# Fitting a helical minibinder to a flavodoxin-like domain

We begin with a 63-residue minibinder, three helices and a short tail, set against a flavodoxin-like domain-containing protein from Bacillota.

Here is the starting design: MSEEIKRLVRNGKLVLRHAGKTPKAIRLAKLIKEIIETNGKASDEKIKEARKLVRYFMNKLLH

And here is the target: MKTLIVYYSYSHGNTKKIAEALAKATEGDIERIETVKKYGPYEETVEVGQAEVQRGECPPLRPMNKDIAGYDVIALGSPTWWYTMAPAMRTFVTTHDFTGKKMIFFTTHGGWPGSAIKHLKNFTHADEVLGTIEVRFDPYGGDEQITPEKDVDAWISMMKKKVRG

The predicted pose of the binder on its target:
Amino acid sequence: MKTLIVYYSYSHGNTKKIAEALAKATEGDIERIETVKKYGPYEETVEVGQAEVQRGECPPLRPMNKDIAGYDVIALGSPTWWYTMAPAMRTFVTTHDFTGKKMIFFTTHGGWPGSAIKHLKNFTHADEVLGTIEVRFDPYGGDEQITPEKDVDAWISMMKKKVRG
Amino acid sequence: MSEEIKRLVRNGKLVLRHAGKTPKAIRLAKLIKEIIETNGKASDEKIKEARKLVRYFMNKLLH
Repeated sequence: MKTLIVYYSYSHGNTKKIAEALAKATEGDIERIETVKKYGPYEETVEVGQAEVQRGECPPLRPMNKDIAGYDVIALGSPTWWYTMAPAMRTFVTTHDFTGKKMIFFTTHGGWPGSAIKHLKNFTHADEVLGTIEVRFDPYGGDEQITPEKDVDAWISMMKKKVRG
Repeated sequence: MSEEIKRLVRNGKLVLRHAGKTPKAIRLAKLIKEIIETNGKASDEKIKEARKLVRYFMNKLLH
């Protein structure tokens, strides 16, 4: 099956790391989404992110190079912002139609994963979910992965098998 | 006090609303109170400790 990985990544590149590994394993295409207006420094963005999440804001995205219509499997990856998906991903899932797609969801978090996966499933109206993962990173170091690499690798290997089948 | 320290205090107050009453949260609350009371003149060591604790909780909220 033809796979597209669509992800948002902000501070430490943690979501990007997972997206790249998944794309390599599935031989999928990859697209990073970006907001038209860039966020400022991390500390300011924690506060701005709270306001955006609380208001359900969907910031405009820069144009994409890939069209989801050409793919059988869509993998969505987001950091966890205030217990849910990042606002950029909220824009993506509310402006696209995932009818008939097989879905994969992955999130990154610092220990409070919240309902990000639940919200991704709900907003996409996903009928068939091949897999989900919540990858934990060290809240002190920011980019140090606490979820064992072997567990992420095993999950990615499972996704590779499912997209073949 | 400097803009950096003002932001530290604001971010400290923000994360403390979500941090509960763990030992880390109690320590951060004491550090933020001292920074406010000294108008940003707390020791460099205390400022550094407060930044580390704020980063710890921030990474739980946005990561």

The binder's third helix lies across target residues Tyr42, Trp112, Pro139 and Tyr140. Its tail reaches into a pocket bordered by the target's His12, Asn14, Thr80 and His109. Alongside, the first helix rests on the target's Trp82 and forms salt bridges with Glu44 and Glu47.

Every structure and outcome here comes from a predictive model, with nothing measured in a laboratory. Each mutant is built from, and compared with, the best design so far, which we call the template.

## The third helix and the tail

We start with Y56R and N59S. Binder Tyr56 lies against the target's Pro139 and Tyr140, while Asn59 hydrogen-bonds to target Tyr42 and the Pro139 backbone. The mutant scores below the template. The model cannot place it reliably. Losing an aromatic face or shortening a polar side chain could each be responsible.

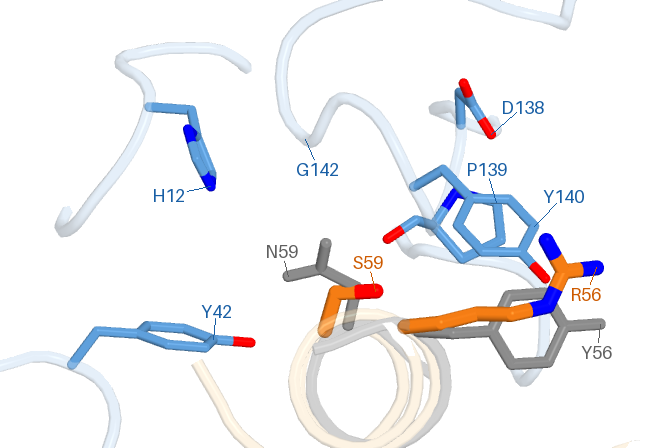
Y56R and N59S are laid onto the earlier pose near target Tyr42, Pro139 and Tyr140, with old side chains gray, new ones orange and target residues blue. Throughout, dashed lines are the polar contacts of just the one model drawn; the description keeps to bonds found in a majority of the models.

Next come K60R and H63L. Binder Lys60 touches target Trp112, close to the like-charged Arg136, and binder His63 fills the pocket, hydrogen-bonding to Asn14 and the Gly142 backbone. Predicted affinity falls, and the binding geometry is uncertain. Leucine's side chain cannot hydrogen-bond, which may matter, though the arginine could share the blame.

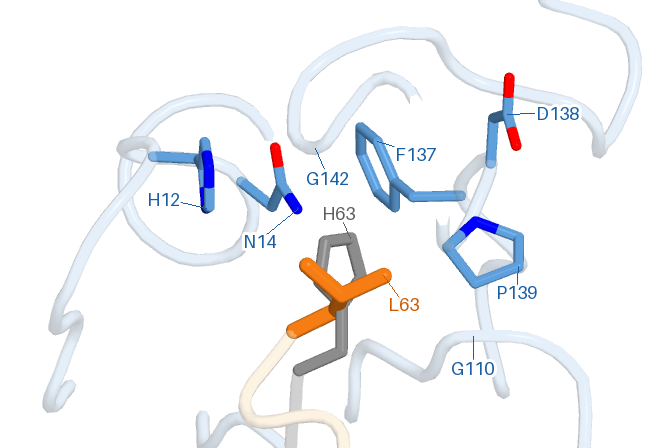
H63L is shown among target His12, Asn14, Phe137 and Gly142.

Now take L62M with H63Q. Binder Leu62 nestles among the target's Tyr10, Tyr42, Thr45, Val46 and Trp81, with His63 in the pocket next door. The calculation favors this pair, and it becomes the template. Met62 keeps those neighbors except Tyr10, Gln63 retains only backbone bonding to target Thr80, and binder Lys60 gains contact with target Pro139. The tail's sparser contacts do not explain the gain, and we cannot credit either substitution alone.

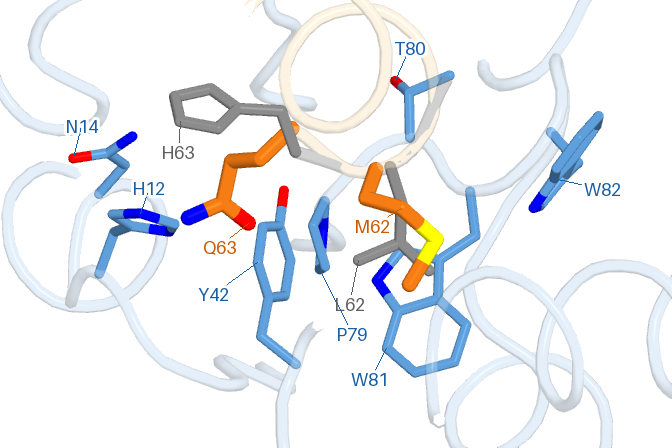
L62M and H63Q appear beside target Asn14, Tyr42, Thr80 and Trp81.

What about K60Y? The binder's lysine now rests on target Trp112 and Pro139, still near Arg136. Predicted binding is weaker, with no dependable placement. Removing a like charge is evidently not enough, and perhaps this spot prefers a slender chain to a ring.

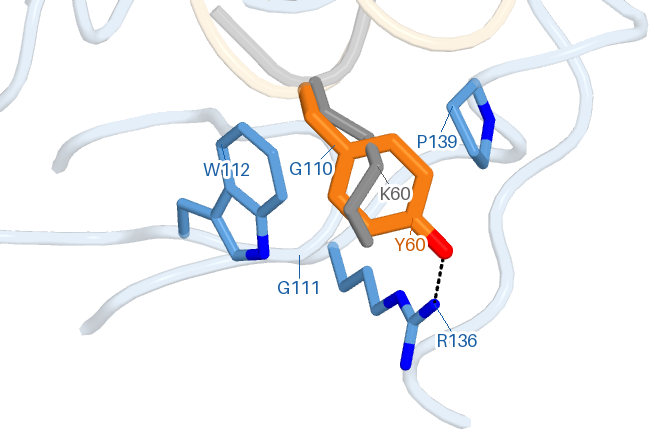
K60Y is drawn with target Trp112, Arg136 and Pro139.

## Around the target's Val46 and Trp82

The next mutant combines L14Y and M62N. Binder Leu14 touches target Val46, Glu47 and Trp82, while Met62 occupies the largely hydrophobic patch beside target Trp81. It scores far below the template, and no clear binding mode emerges. Both substitutions put polar groups where nonpolar side chains sat, a plausible cost that we cannot divide between them.

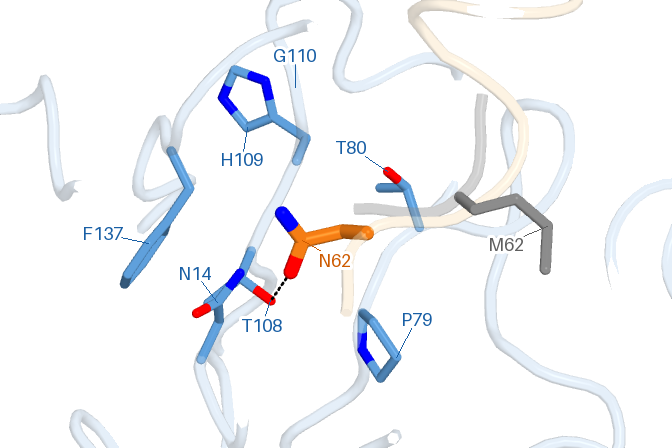
M62N is shown with target Asn14, Thr80, His109 and Phe137.

M58W replaces a binder methionine that lies against the target's Tyr42, Glu43 and Val46. The calculation disfavors it and leaves its position in doubt. A rigid indole may simply be too large against this target helix.

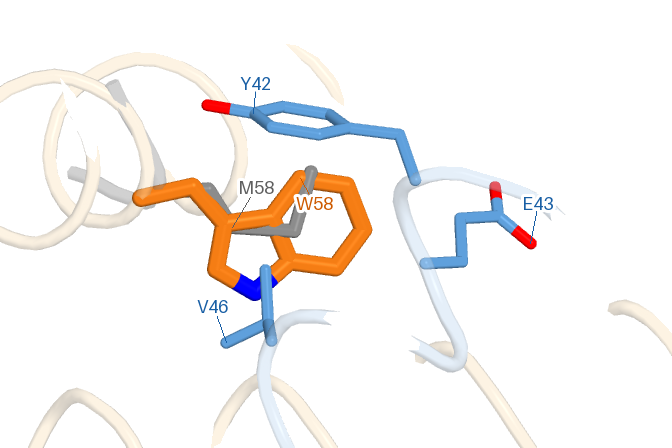
M58W appears next to target Tyr42, Glu43 and Val46.

M62W puts the same residue in the tail, where methionine contacts target Tyr42, Thr45, Val46 and Trp81. Predicted affinity falls sharply. We have no trustworthy structure, but a site that accommodates leucine and methionine probably lacks room for tryptophan.

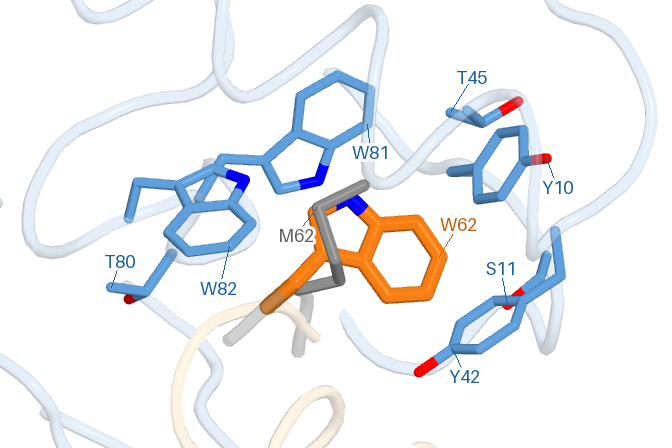
M62W is drawn among target Tyr10, Tyr42, Thr45 and Trp81.

## The tail pocket and the first helix

Q63V changes the binder's last residue, currently held through its backbone to target Thr80. The modelled interface deteriorates. Yet valine keeps that link and adds packing and backbone bonding with target His109, so the contacts offer no ready explanation. The pocket may prefer a polar side chain.

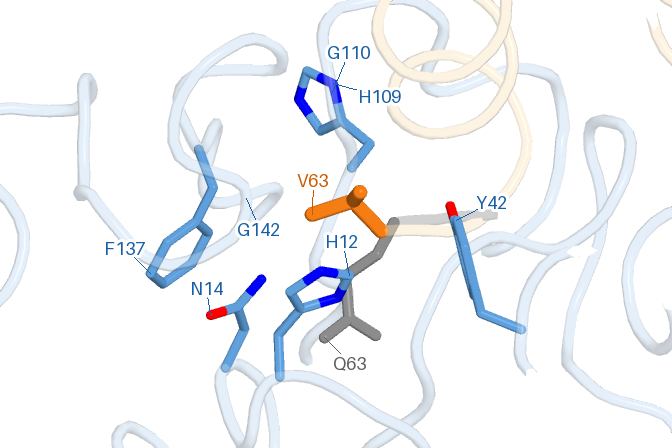
Q63V is shown near target Asn14, His109 and Gly110.

With L14H, we return to the binder leucine against target Val46, Glu47 and Trp82. Predicted binding is much weaker, and the model finds no convincing arrangement. This substitution stands alone, so position 14 matters in its own right, probably because an aliphatic side chain fits here better than a polar ring.

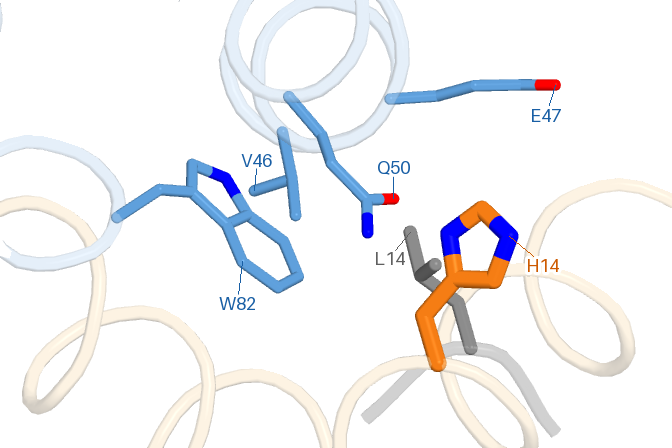
L14H appears with target Val46, Glu47, Gln50 and Trp82.

On the same helix, consider R10Y with H18M. Binder Arg10 forms a salt bridge with target Glu47, and His18 leans on target Trp82. This mutant scores below the template and cannot be positioned with confidence. Giving up the charge pair is one possible cause, although neither change is isolated.

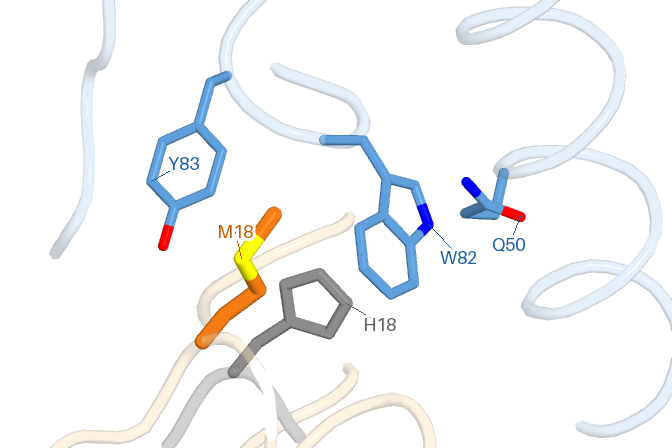
H18M is drawn beside target Gln50, Trp82 and Tyr83.

Q63N shortens the terminal glutamine, with its backbone link to target Thr80, by one methylene. Predicted affinity rises, and Asn63 enters the template. It keeps that link, hydrogen-bonds with the target's Asn14, Thr108 and Gly142 backbone, and settles against His109 and Gly110. Binder Asn59 also gains a hydrogen bond to target His12. The shorter amide seems to match the spacing of the pocket's polar groups.

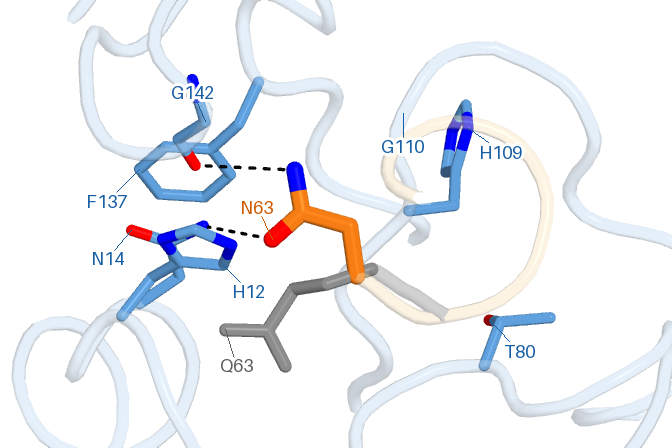
Q63N is shown among target Asn14, Thr80, His109 and Gly142.

## From the target's Tyr42 to its Tyr140 loop

M58I puts a branched side chain where the binder's methionine meets target Tyr42, Glu43 and Val46. The modelled interface improves, so we carry Ile58 forward. It sits against Tyr42 and Val46, and binder Asn11 now reaches Val46 too, although some packing is lost, including that of binder Met62 on Tyr42. Given the tryptophan result, a compact hydrophobic group appears to suit this surface.

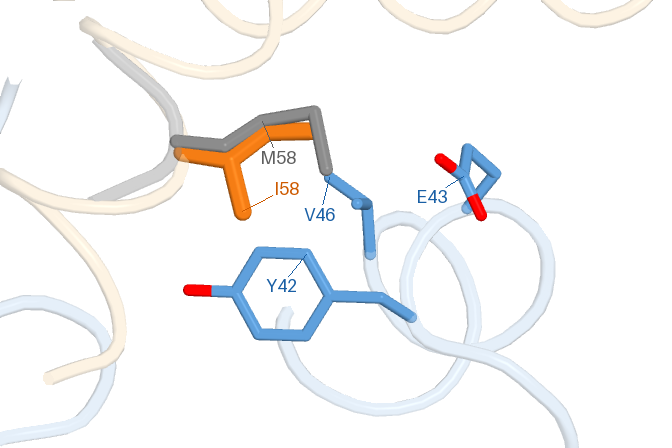
M58I appears against target Tyr42, Glu43 and Val46.

T22E adds a charge in a binder loop, at a threonine with no lasting contact with the target. Predicted binding is essentially unchanged, and the template keeps threonine. Glutamate finds no stable partner either, which probably explains the indifference.

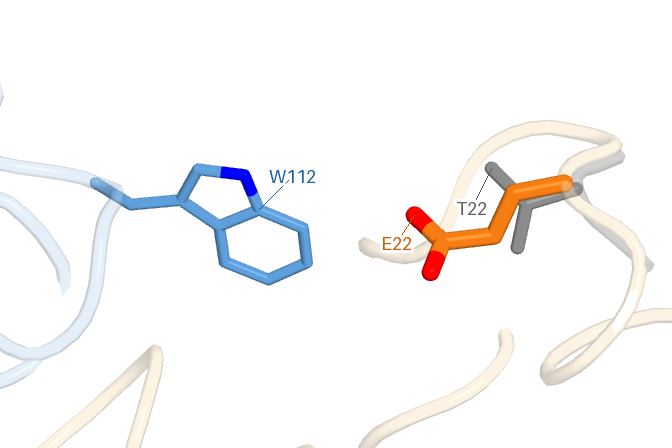
T22E is drawn with target Trp112.

Now we pair K24E with N59H. Binder Lys24 only grazes target Tyr140, while Asn59 hydrogen-bonds to the target's His12, Tyr42 and Pro139 backbone. Predicted binding is stronger, and both substitutions join the template. Glu24 hydrogen-bonds to Tyr140. His59 preserves the bonds to His12 and Pro139 while laying its ring against His12 and Tyr42, and binder Asn63 picks up a hydrogen bond to Tyr42. Either substitution, or both, could supply the gain.

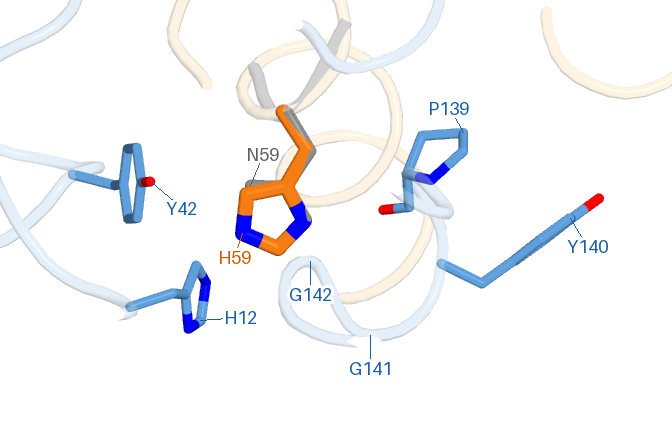
N59H is shown among target His12, Tyr42, Pro139 and Gly142.

The next mutant carries F57L and N63Q. Binder Phe57 touches target Trp112, and Asn63 has polar links that include target Asn14 and Tyr42. It is disfavored by the calculation. Leu57 still meets Trp112, but Gln63 lacks the bonds to Asn14 and Tyr42, and binder Glu24 loses its bond to target Tyr140. That agrees with the earlier preference for the shorter amide, though Leu57 may contribute.

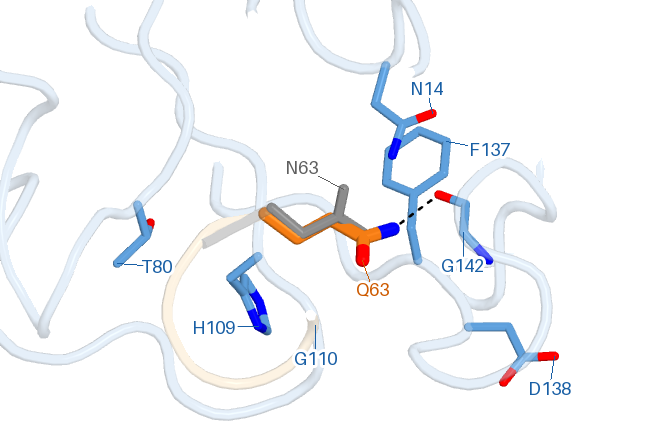
N63Q appears with target Asn14, Thr80, His109 and Phe137.

E24I and N63V replace the binder's hydrogen-bonding partners for target Tyr140 and Asn14, respectively. The modelled interface deteriorates badly. Ile24 hardly reaches Tyr140, and Val63 keeps backbone bonds to target Thr80 and Thr108 but loses the links to Asn14, Tyr42 and Gly142. Removing polar groups at both sites is the likely cost.

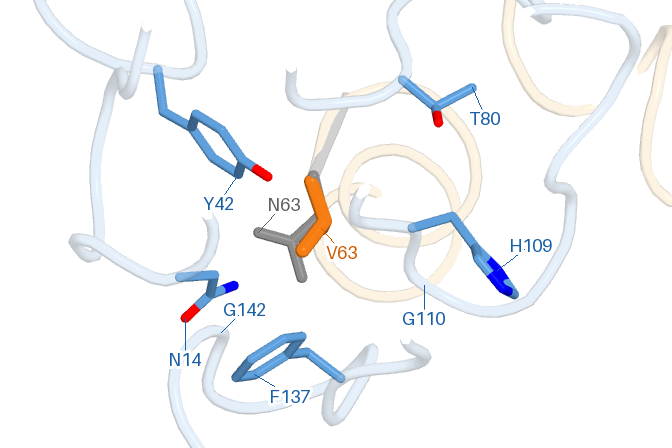
N63V is drawn among target Asn14, Tyr42, Thr80 and His109.

Y56W enlarges the binder ring resting on target Pro139 and Tyr140. The mutant scores far below the template. Tryptophan touches the same residues, but hydrogen bonds disappear between binder Glu24 and target Tyr140, and between binder Asn63 and target Tyr42. The larger ring may nudge the interface out of alignment.

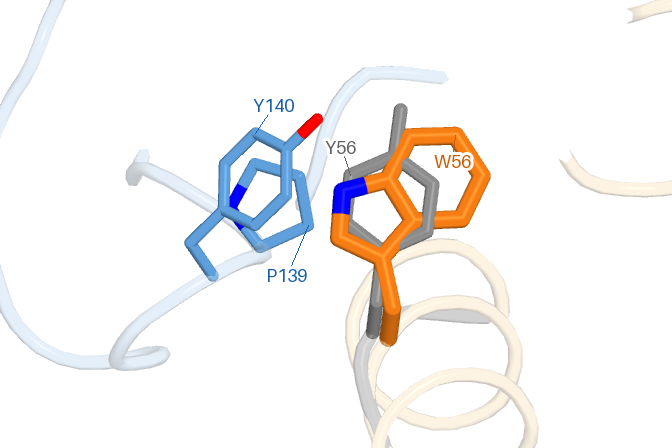
Y56W is shown beside target Pro139 and Tyr140.

## The first helix at the target's Glu47

Consider R10A with L14F. Binder Arg10 pairs with target Glu47, and Leu14 contacts that glutamate along with Val46 and Trp82. Predicted affinity falls steeply, and the mutant's placement is unresolved. The missing salt bridge may matter, as may another ring at position 14, this time a nonpolar one.

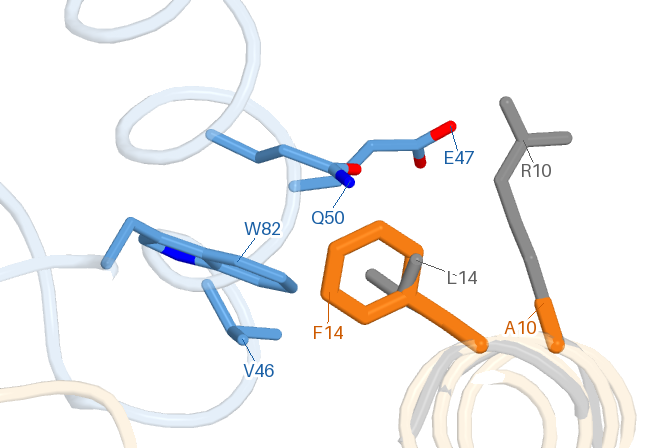
R10A and L14F are laid onto the earlier pose near target Val46, Glu47, Gln50 and Trp82.

## The interface as a whole

The best design carries K24E, M58I, N59H, L62M and H63N. It scores far above the starting design, and its interface is predicted with confidence.

Its sequence is: MSEEIKRLVRNGKLVLRHAGKTPEAIRLAKLIKEIIETNGKASDEKIKEARKLVRYFIHKLMN

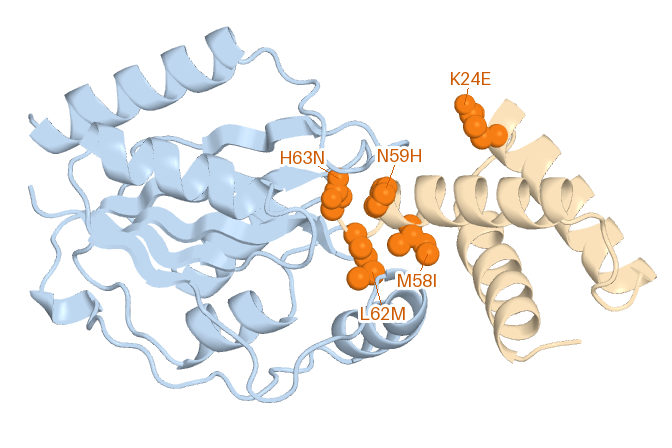
The final complex shows the target in pale blue and the binder in pale orange, with side chains that differ from the start as orange spheres.

So what does this target want from a binder? In the tail, the predictions favor a short amide at position 63, within reach of target Asn14, and a flexible hydrophobic residue such as methionine at 62. Backbone bonds from binder residues 61 and 63 to target Trp82 and Thr80 help hold this segment in place.

Along the third helix, they favor tyrosine at 56, compact isoleucine at 58 and lysine at 60. Histidine at 59 and glutamate at 24, on the second helix, are favored as a pair, both bonding to the target's Tyr140 loop. On the first helix, the preference is for leucine at 14, probably with arginine at 10 facing target Glu47.

The predictions argue against tryptophan at binder positions 56, 58 and 62, tyrosine at 60, rings at 14 and aliphatic residues at 63. Overall, they favor modestly sized hydrophobic groups around the target's Val46 and polar groups of well-matched length in its pocket.